Side-chain chemistry at the interface between a nanobody and a barstar-domain protein

A surface crowded with carboxylates poses a problem for any binder, because charges that lose their water on binding need new partners. The site studied here, on a barstar (barnase inhibitor) domain-containing protein from a Betaproteobacteria bacterium, was such a surface: largely helical and acidic, with scattered basic and nonpolar side chains. All structures and binding effects described here were predicted by computation, and none was measured.

The target sequence was: MIITTASVESGISAEALAPRLREHRKSGVFRTVVVPPALETAVRDAGLAFIAVDAGAARTKSQFLGLLGRTLSFPSWFGRNWDALEDCLTDASWMPEPGLVIRVEGFHTYAQTDPDGFAILLDIFKTSAEYWRGEGKAFWVLFVGAPAADLELPVLIV

The starting nanobody sequence was: QVQLVESGGGLVQAGGSLRLSCAASGSDIKVRDAGWYRQAPGKERELVAAIKLDRRTDYADSVKGRFTISRDNAKNTVYLQMNSLKPEDTAVYYCNFDIRERVGDGRTDDYYWGKGTPVTVSS

A model of the two together, with the target as the first chain:
Amino acid sequence: MIITTASVESGISAEALAPRLREHRKSGVFRTVVVPPALETAVRDAGLAFIAVDAGAARTKSQFLGLLGRTLSFPSWFGRNWDALEDCLTDASWMPEPGLVIRVEGFHTYAQTDPDGFAILLDIFKTSAEYWRGEGKAFWVLFVGAPAADLELPVLIV
Amino acid sequence: QVQLVESGGGLVQAGGSLRLSCAASGSDIKVRDAGWYRQAPGKERELVAAIKLDRRTDYADSVKGRFTISRDNAKNTVYLQMNSLKPEDTAVYYCNFDIRERVGDGRTDDYYWGKGTPVTVSS
Repeated sequence: MIITTASVESGISAEALAPRLREHRKSGVFRTVVVPPALETAVRDAGLAFIAVDAGAARTKSQFLGLLGRTLSFPSWFGRNWDALEDCLTDASWMPEPGLVIRVEGFHTYAQTDPDGFAILLDIFKTSAEYWRGEGKAFWVLFVGAPAADLELPVLIV
Repeated sequence: QVQLVESGGGLVQAGGSLRLSCAASGSDIKVRDAGWYRQAPGKERELVAAIKLDRRTDYADSVKGRFTISRDNAKNTVYLQMNSLKPEDTAVYYCNFDIRERVGDGRTDDYYWGKGTPVTVSS
């Protein structure tokens, strides 16, 4: 393949994307407008877990945290607050080996309804990624869709 | 409420080694970035080594290759391994932690200092 530096948003193959996803030291929280067609295949080829979060029906903090708890399979002690979210996301017994990719779509309604809460959510994802980079595990969160263009997040680049 | 407990200082001969520890105690806290500083008599406090939450490190030129900073996030503890010690390393060593206090939605970050642990390197 001769297009090894192409944007994730522009039809990149799973063969080009998977090596990028294995770079655990560069994992983190990213944005893209369009879900790359090869994303799930690339995640599988990279050996990472893949979790898709569709937050389209979540309007409140409680609804968003409840959705995350169910979708990410958090343990029964998850208390549906920001501190509990960070605890679950940095819990070694929860974290898949050797890492994961979380694709988040449909977040716009919650982000508009509770912008301060959404900022805390982003901070928790970023802190969790920083923690797992230090533990040698890949922690990728990809916010996708047209509303992602408005986020102050880097675009995932191969 | 947050307390930093330093240990591992003392008297050592030149060429020797010491291992400093700094543990943060308190409920619902997270240690983020951390570092060790030192202050010799009559001198300003200077950075010795820093470590980020993702474990990237930075060292003062005078200690590179001799000192190693490390962290145990499960214990909220940071270590400074000091090898090939020289009399010029004599100082009071202070840990400095960037600590996030967690109180539900009222999360805050602040810097905390240890009380210092003396290190004396005799020739």

Residues were numbered sequentially along each chain, without an antibody numbering scheme. In the starting model, the binder's CDR3 lay against target Lys61, Trp82, Asp83, Glu86, Asp87, Asp123 and Ile124, CDR1 reached target Thr127, and CDR2 met the target between Glu130 and Glu135. Each variant was made from, and compared with, the best design up to that point, termed the baseline.

In the Arg32→Leu/Asp54→Ser variant, the predicted interaction with the target was greatly weakened. Arg32 in CDR1 had hydrogen-bonded to target Thr127, and Asp54 in CDR2 had rested against target Glu130 despite their like charges. Leucine cannot form that hydrogen bond, and serine offers less surface. No reliable complex emerged, and the loss could not be assigned to either mutation.

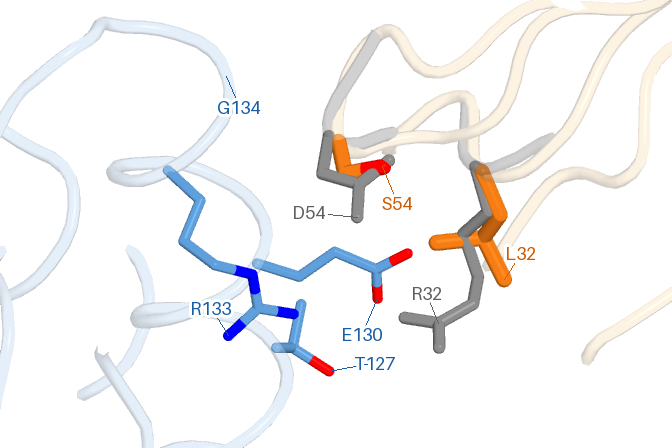
Arg32→Leu/Asp54→Ser overlaid on the baseline pose near target Thr127, Glu130, Arg133 and Gly134, with old side chains in gray, new ones in orange and target residues in blue. Only one of the repeated predictions is pictured each time, with dashes for its possible hydrogen bonds; the text follows the consensus of the predictions, so the two can differ.

The Lys30→Tyr/Asp105→Leu variant was expected to bind far less avidly than the baseline. Lys30 in CDR1 had only grazed target Asp87 and Thr90, whereas Asp105 in CDR3 had formed a salt bridge with target Lys61 and leaned on target Trp82. The variant could not be placed with confidence, plausibly because both mutations removed a charge near an oppositely charged target residue.

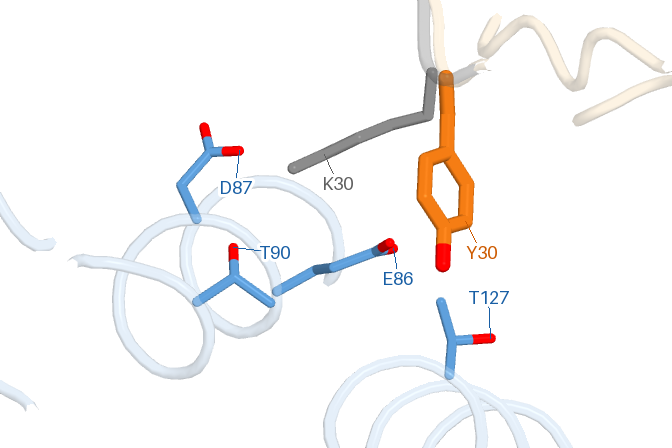
Lys30→Tyr overlaid on the baseline pose near target Glu86, Asp87, Thr90 and Thr127.

With Arg32→His/Asp54→Gly, the computed affinity was sharply lowered, and the binding mode became uncertain. Histidine is polar but may have been too short to reach target Thr127 as arginine had, while glycine left no side chain to lie against target Glu130.

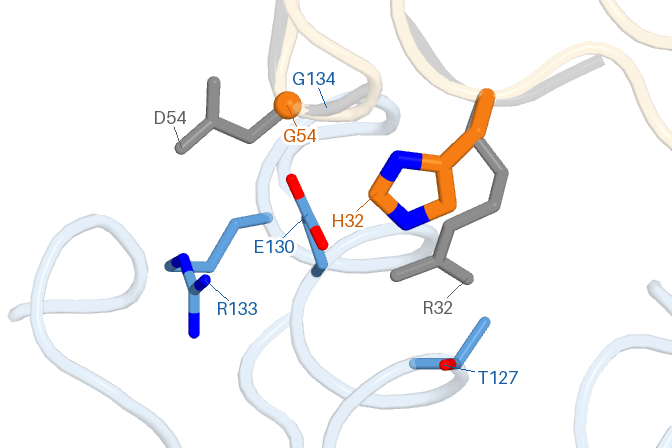
Arg32→His/Asp54→Gly overlaid on the baseline pose near target Thr127, Glu130, Arg133 and Gly134.

The complex bearing Asp28→Asn was predicted to be tighter, and this variant became the baseline. Asp28 in CDR1 had made no persistent contact, and the asparagine merely brushed target Asp83. Exchanging a carboxylate for a neutral amide of similar size probably eased repulsion from this acidic patch.

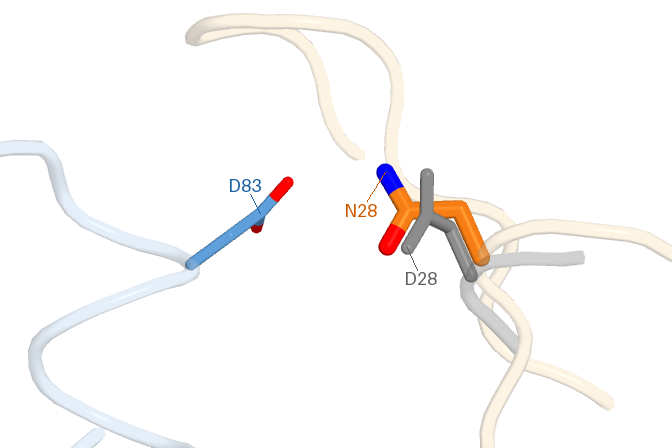
Asp28→Asn beside target Asp83.

The Leu53→Ala variant was modelled as a much worse binder than the baseline. Leu53 in CDR2 had nestled against target Glu130 and Tyr131, and with alanine no dependable pose was found. A methyl group presumably could not replace leucine's nonpolar contact with the aromatic ring and the glutamate's aliphatic stem.

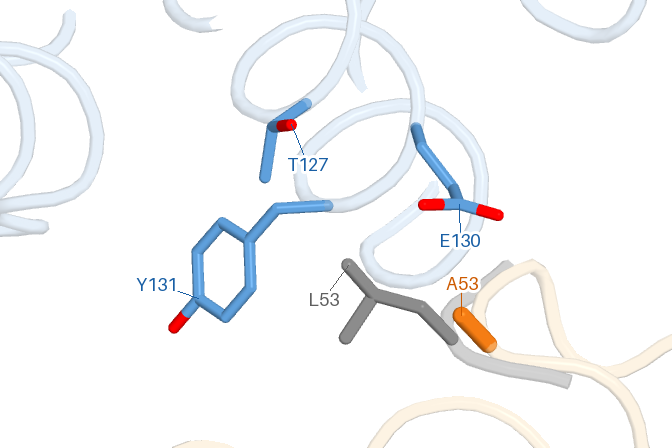
Leu53→Ala with target Thr127, Glu130 and Tyr131.

Modelling suggested that, upon Lys30→Arg/Gly104→Asp, the binder gained affinity, and both mutations were carried forward. In the baseline, Lys30 had come to pair with target Asp87. Arg30 instead formed a salt bridge with target Glu86 and both touched and hydrogen-bonded to target Thr90, as a broad guanidinium group can. In CDR3, Gly104 had skimmed target Asp83, and Asp104 lightly touched target Asn81, Trp82 and Asp83. The binder's Arg32 also gained a salt bridge with target Glu130. The share due to each mutation remained unknown.

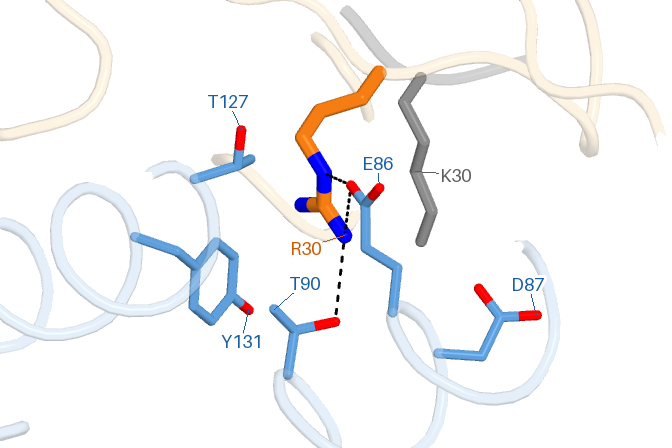
Lys30→Arg with target Glu86, Asp87, Thr90, Thr127 and Tyr131.

In the Arg102→Lys variant, the predicted interaction was essentially preserved, and the baseline was unchanged. Arg102 in CDR3 had bridged target Glu86 and Asp87; lysine kept the Asp87 salt bridge and lay against target Asp83. Either cation apparently suited this cluster of acids.

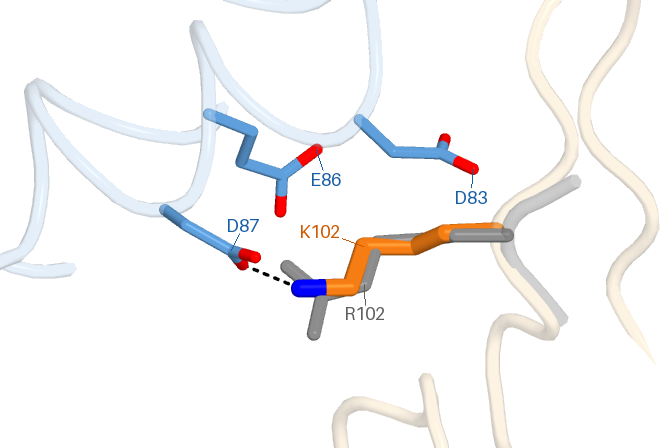
Arg102→Lys with target Asp83, Glu86 and Asp87.

The Tyr111→His variant was predicted to bind more avidly and became the baseline. Neither side chain at this CDR3 position made lasting contact with the target, so any effect was presumably indirect. The loop may have settled differently, since the binder's Asp104 now rested on target Trp82 and its Asp105 hydrogen-bonded to the same residue.

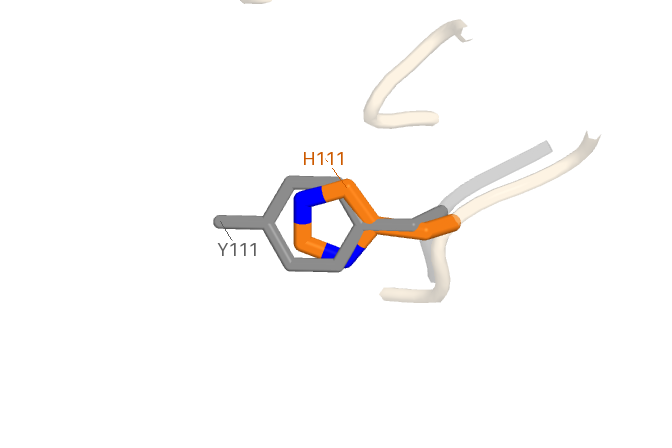
Tyr111→His, with no target residue close enough to be drawn.

With Asp33→Lys/Asp54→Asn, the computed affinity fell steeply, and no credible pose remained. Asp33 in CDR1 and Asp54 both lay near target Glu130, so removing their negative charges might have seemed helpful. In this baseline, however, Asp54 also formed a salt bridge with target Arg133, which asparagine could not reproduce. The contribution of Lys33 could not be separated.

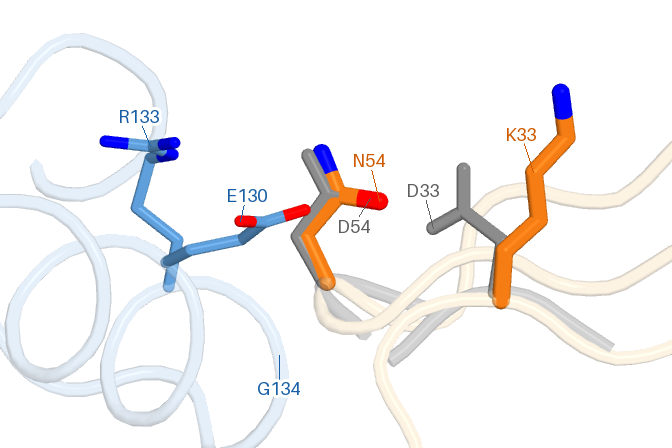
Asp33→Lys/Asp54→Asn overlaid on the baseline pose near target Glu130, Arg133 and Gly134.

The complex bearing Asp105→Tyr/Arg107→Tyr was predicted to be far looser. Asp105 had paired with target Lys61 and hydrogen-bonded to target Trp82, while Arg107, also in CDR3, had bridged target Glu86 and Asp123 and lain on Ile124. Tyr105 only grazed target Ile120, and Tyr107 target Asp123. The binder's Asp104 also lost its hold on target Trp82, and its Arg32 the salt bridge to target Glu130. Neutral rings seemed poor substitutes for these complementary charges.

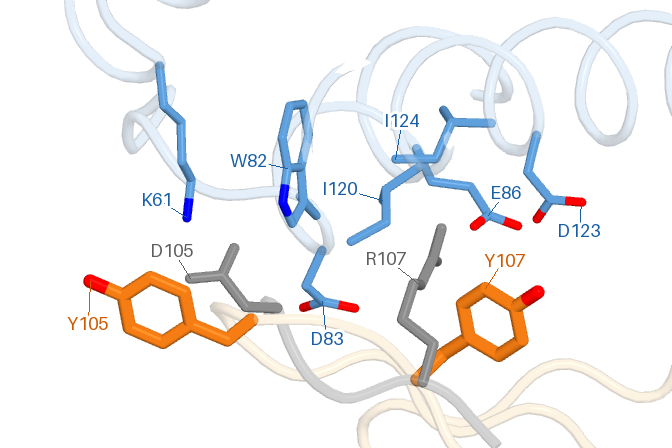
Asp105→Tyr/Arg107→Tyr with target Lys61, Trp82, Asp83, Glu86, Ile120, Asp123 and Ile124.

The Leu53→Met variant was modelled as a worse binder than the baseline. Methionine retained leucine's contacts with target Glu130 and Tyr131 and added one with target Thr127, so the contacts did not explain the decline. Its greater flexibility may have carried a cost.

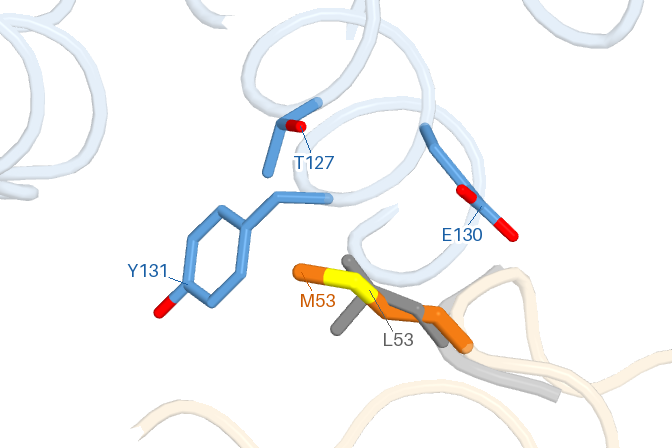
Leu53→Met with target Thr127, Glu130 and Tyr131.

Modelling suggested that, upon Leu53→Ile, the binder lost much of its affinity. Isoleucine still lay against target Glu130 and Tyr131, but the surroundings shifted. The binder's Arg30 gained contact with target Glu86 and its framework Asn73 a hydrogen bond to target Glu135, while its Asp33 and Asp54 drew away from target Glu130 and its Asp104 lost packing against target Trp82. These mixed changes hardly accounted for so large a loss, although branching next to the backbone may have disturbed the fit of CDR2.

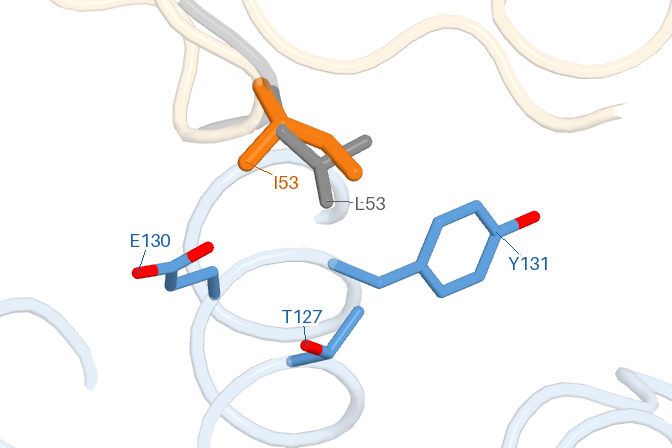
Leu53→Ile with target Thr127, Glu130 and Tyr131.

In the Arg30→Lys/Asp54→His variant, the predicted interaction was severely weakened, leaving no trustworthy model of the complex. Arg30 had engaged target Glu86 and Thr90, and Asp54 target Glu130 and Arg133. Lysine had been tolerated at position 30 in earlier baselines, which pointed toward the loss of the Asp54 carboxylate as the likelier cause.

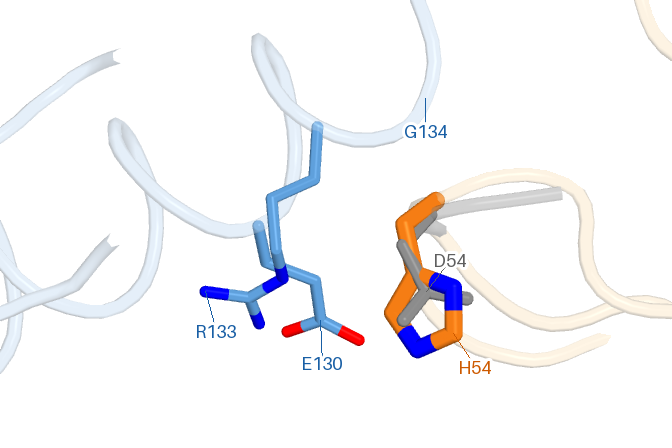
Asp54→His overlaid on the baseline pose near target Glu130, Arg133 and Gly134.

The Glu101→Leu/Val103→Asp variant was expected to bind more avidly and became the baseline. In CDR3, position 101 made no stable contact before or after, and position 103 only brushed target Asp83 in either form. The gains appeared elsewhere: the binder's Asn28 hydrogen-bonded to target Asp83, its Arg30 lay against target Glu86, and its Asn73 hydrogen-bonded to target Glu135. An indirect adjustment of the pose was plausible, but neither mutation could be credited alone.

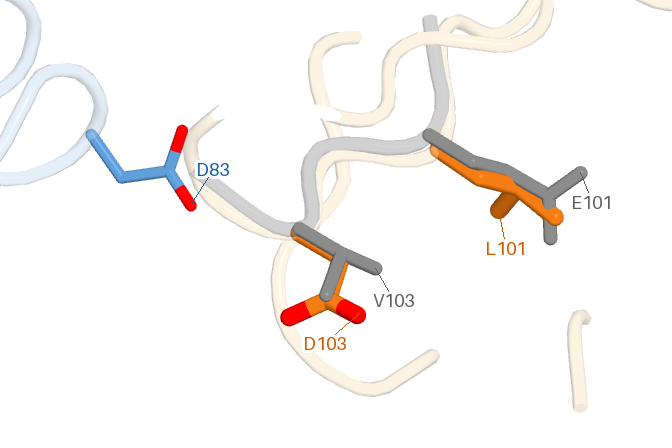
Glu101→Leu/Val103→Asp near target Asp83.

With Leu53→Ile/Arg107→Met, the computed affinity was greatly lowered, and the binder could not be positioned reliably. Leu53 had rested on target Glu130 and Tyr131, while Arg107 had paired with target Asp83 and Glu86 and covered Ile120 and Ile124. Methionine might mimic arginine's nonpolar stem but not its charge. Because isoleucine at position 53 had already been very damaging alone, the cost of Met107 remained unclear.

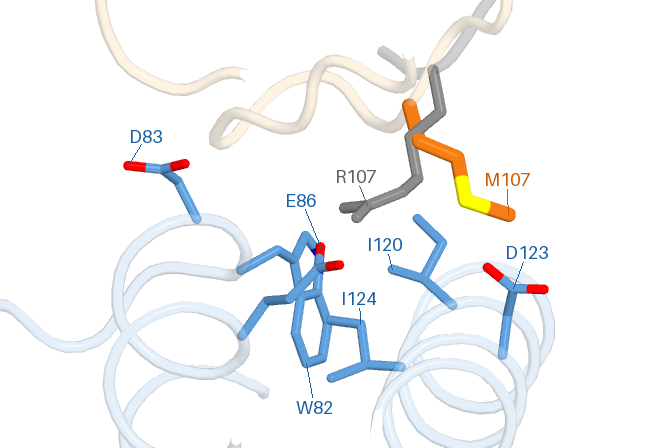
Arg107→Met with target Trp82, Asp83, Glu86, Ile120, Asp123 and Ile124.

The complex bearing Arg32→Leu/Asp104→Gly was predicted to be looser. Arg32 by now only skimmed target Thr127 and Glu130, and leucine still grazed Thr127. Asp104, although close to the like charge of target Asp83, had formed a salt bridge with target Lys61 and hydrogen bonds with target Trp82 and Asp83; glycine kept only a faint contact with Asp83. The binder's Arg100 and Asp105 gained polar contacts, but its Asn28, Asn73 and Arg102 each lost an interaction. The larger local loss lay at position 104, suggesting, without proving, that it drove the decline.

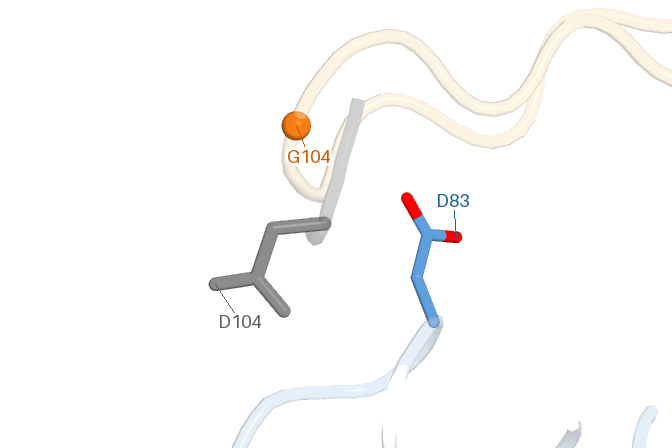
Asp104→Gly near target Asp83, with the baseline binder overlaid on the variant's pose.

The Asp54→Ser variant was modelled as a far worse binder, with no convincing pose. Asp54 had lain against target Glu130, paired with target Arg133 and hydrogen-bonded through its backbone to target Arg25. This single mutation showed that losing the aspartate could suffice for a large predicted loss, as seen in every other variant altered there. Its size and its charge beside Arg133 apparently outweighed repulsion from Glu130.

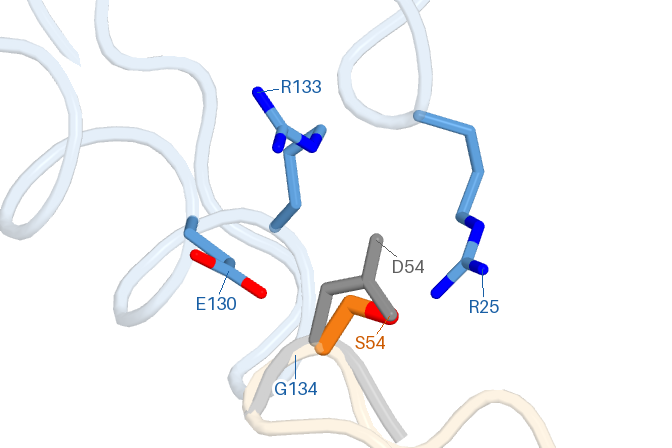
Asp54→Ser overlaid on the baseline pose near target Arg25, Glu130, Arg133 and Gly134.

The best design overall therefore carried Asp28→Asn/Lys30→Arg/Glu101→Leu/Val103→Asp/Gly104→Asp/Tyr111→His. It was predicted to bind far better than the starting nanobody, with a confidently modelled interface.

Its sequence was: QVQLVESGGGLVQAGGSLRLSCAASGSNIRVRDAGWYRQAPGKERELVAAIKLDRRTDYADSVKGRFTISRDNAKNTVYLQMNSLKPEDTAVYYCNFDIRLRDDDGRTDDHYWGKGTPVTVSS

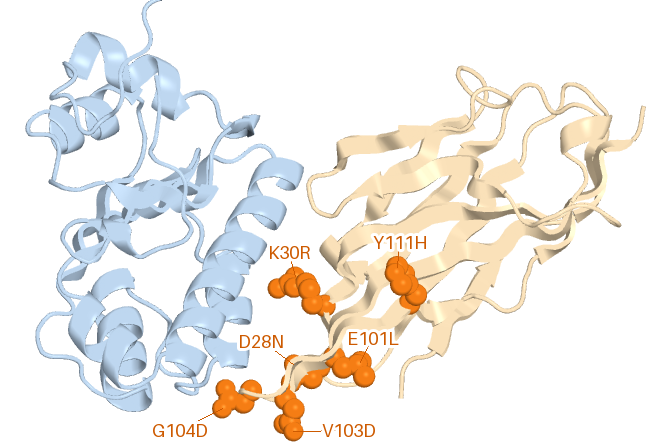
The final complex, with the target in pale blue, the binder in pale orange and side chains that differ from the start as orange spheres.

Taken together, the predictions favored charges matched to their local partners. The target's acidic patch of Asp83, Glu86, Asp87 and Asp123 was met by arginines at binder positions 30, 100, 102 and 107, with lysine an equal alternative at 102 and a neutral amide preferred to an acid at 28. Target Lys61 and Trp82 were served by aspartates at binder positions 104 and 105. In CDR2, the predictions favored leucine at 53 against target Glu130 and Tyr131, and aspartate at 54 beside target Arg133. The binder's Arg55 and Asn73 engaged target Glu135, although neither was varied, and the benefits accompanying its Leu101, Asp103 and His111 seemed indirect.

The changes to avoid were shortening, lengthening or rebranching the binder's Leu53, replacing its Asp54 merely because a like charge lay nearby and, on the weaker evidence of paired mutations, neutralizing its positions 104, 105 or 107.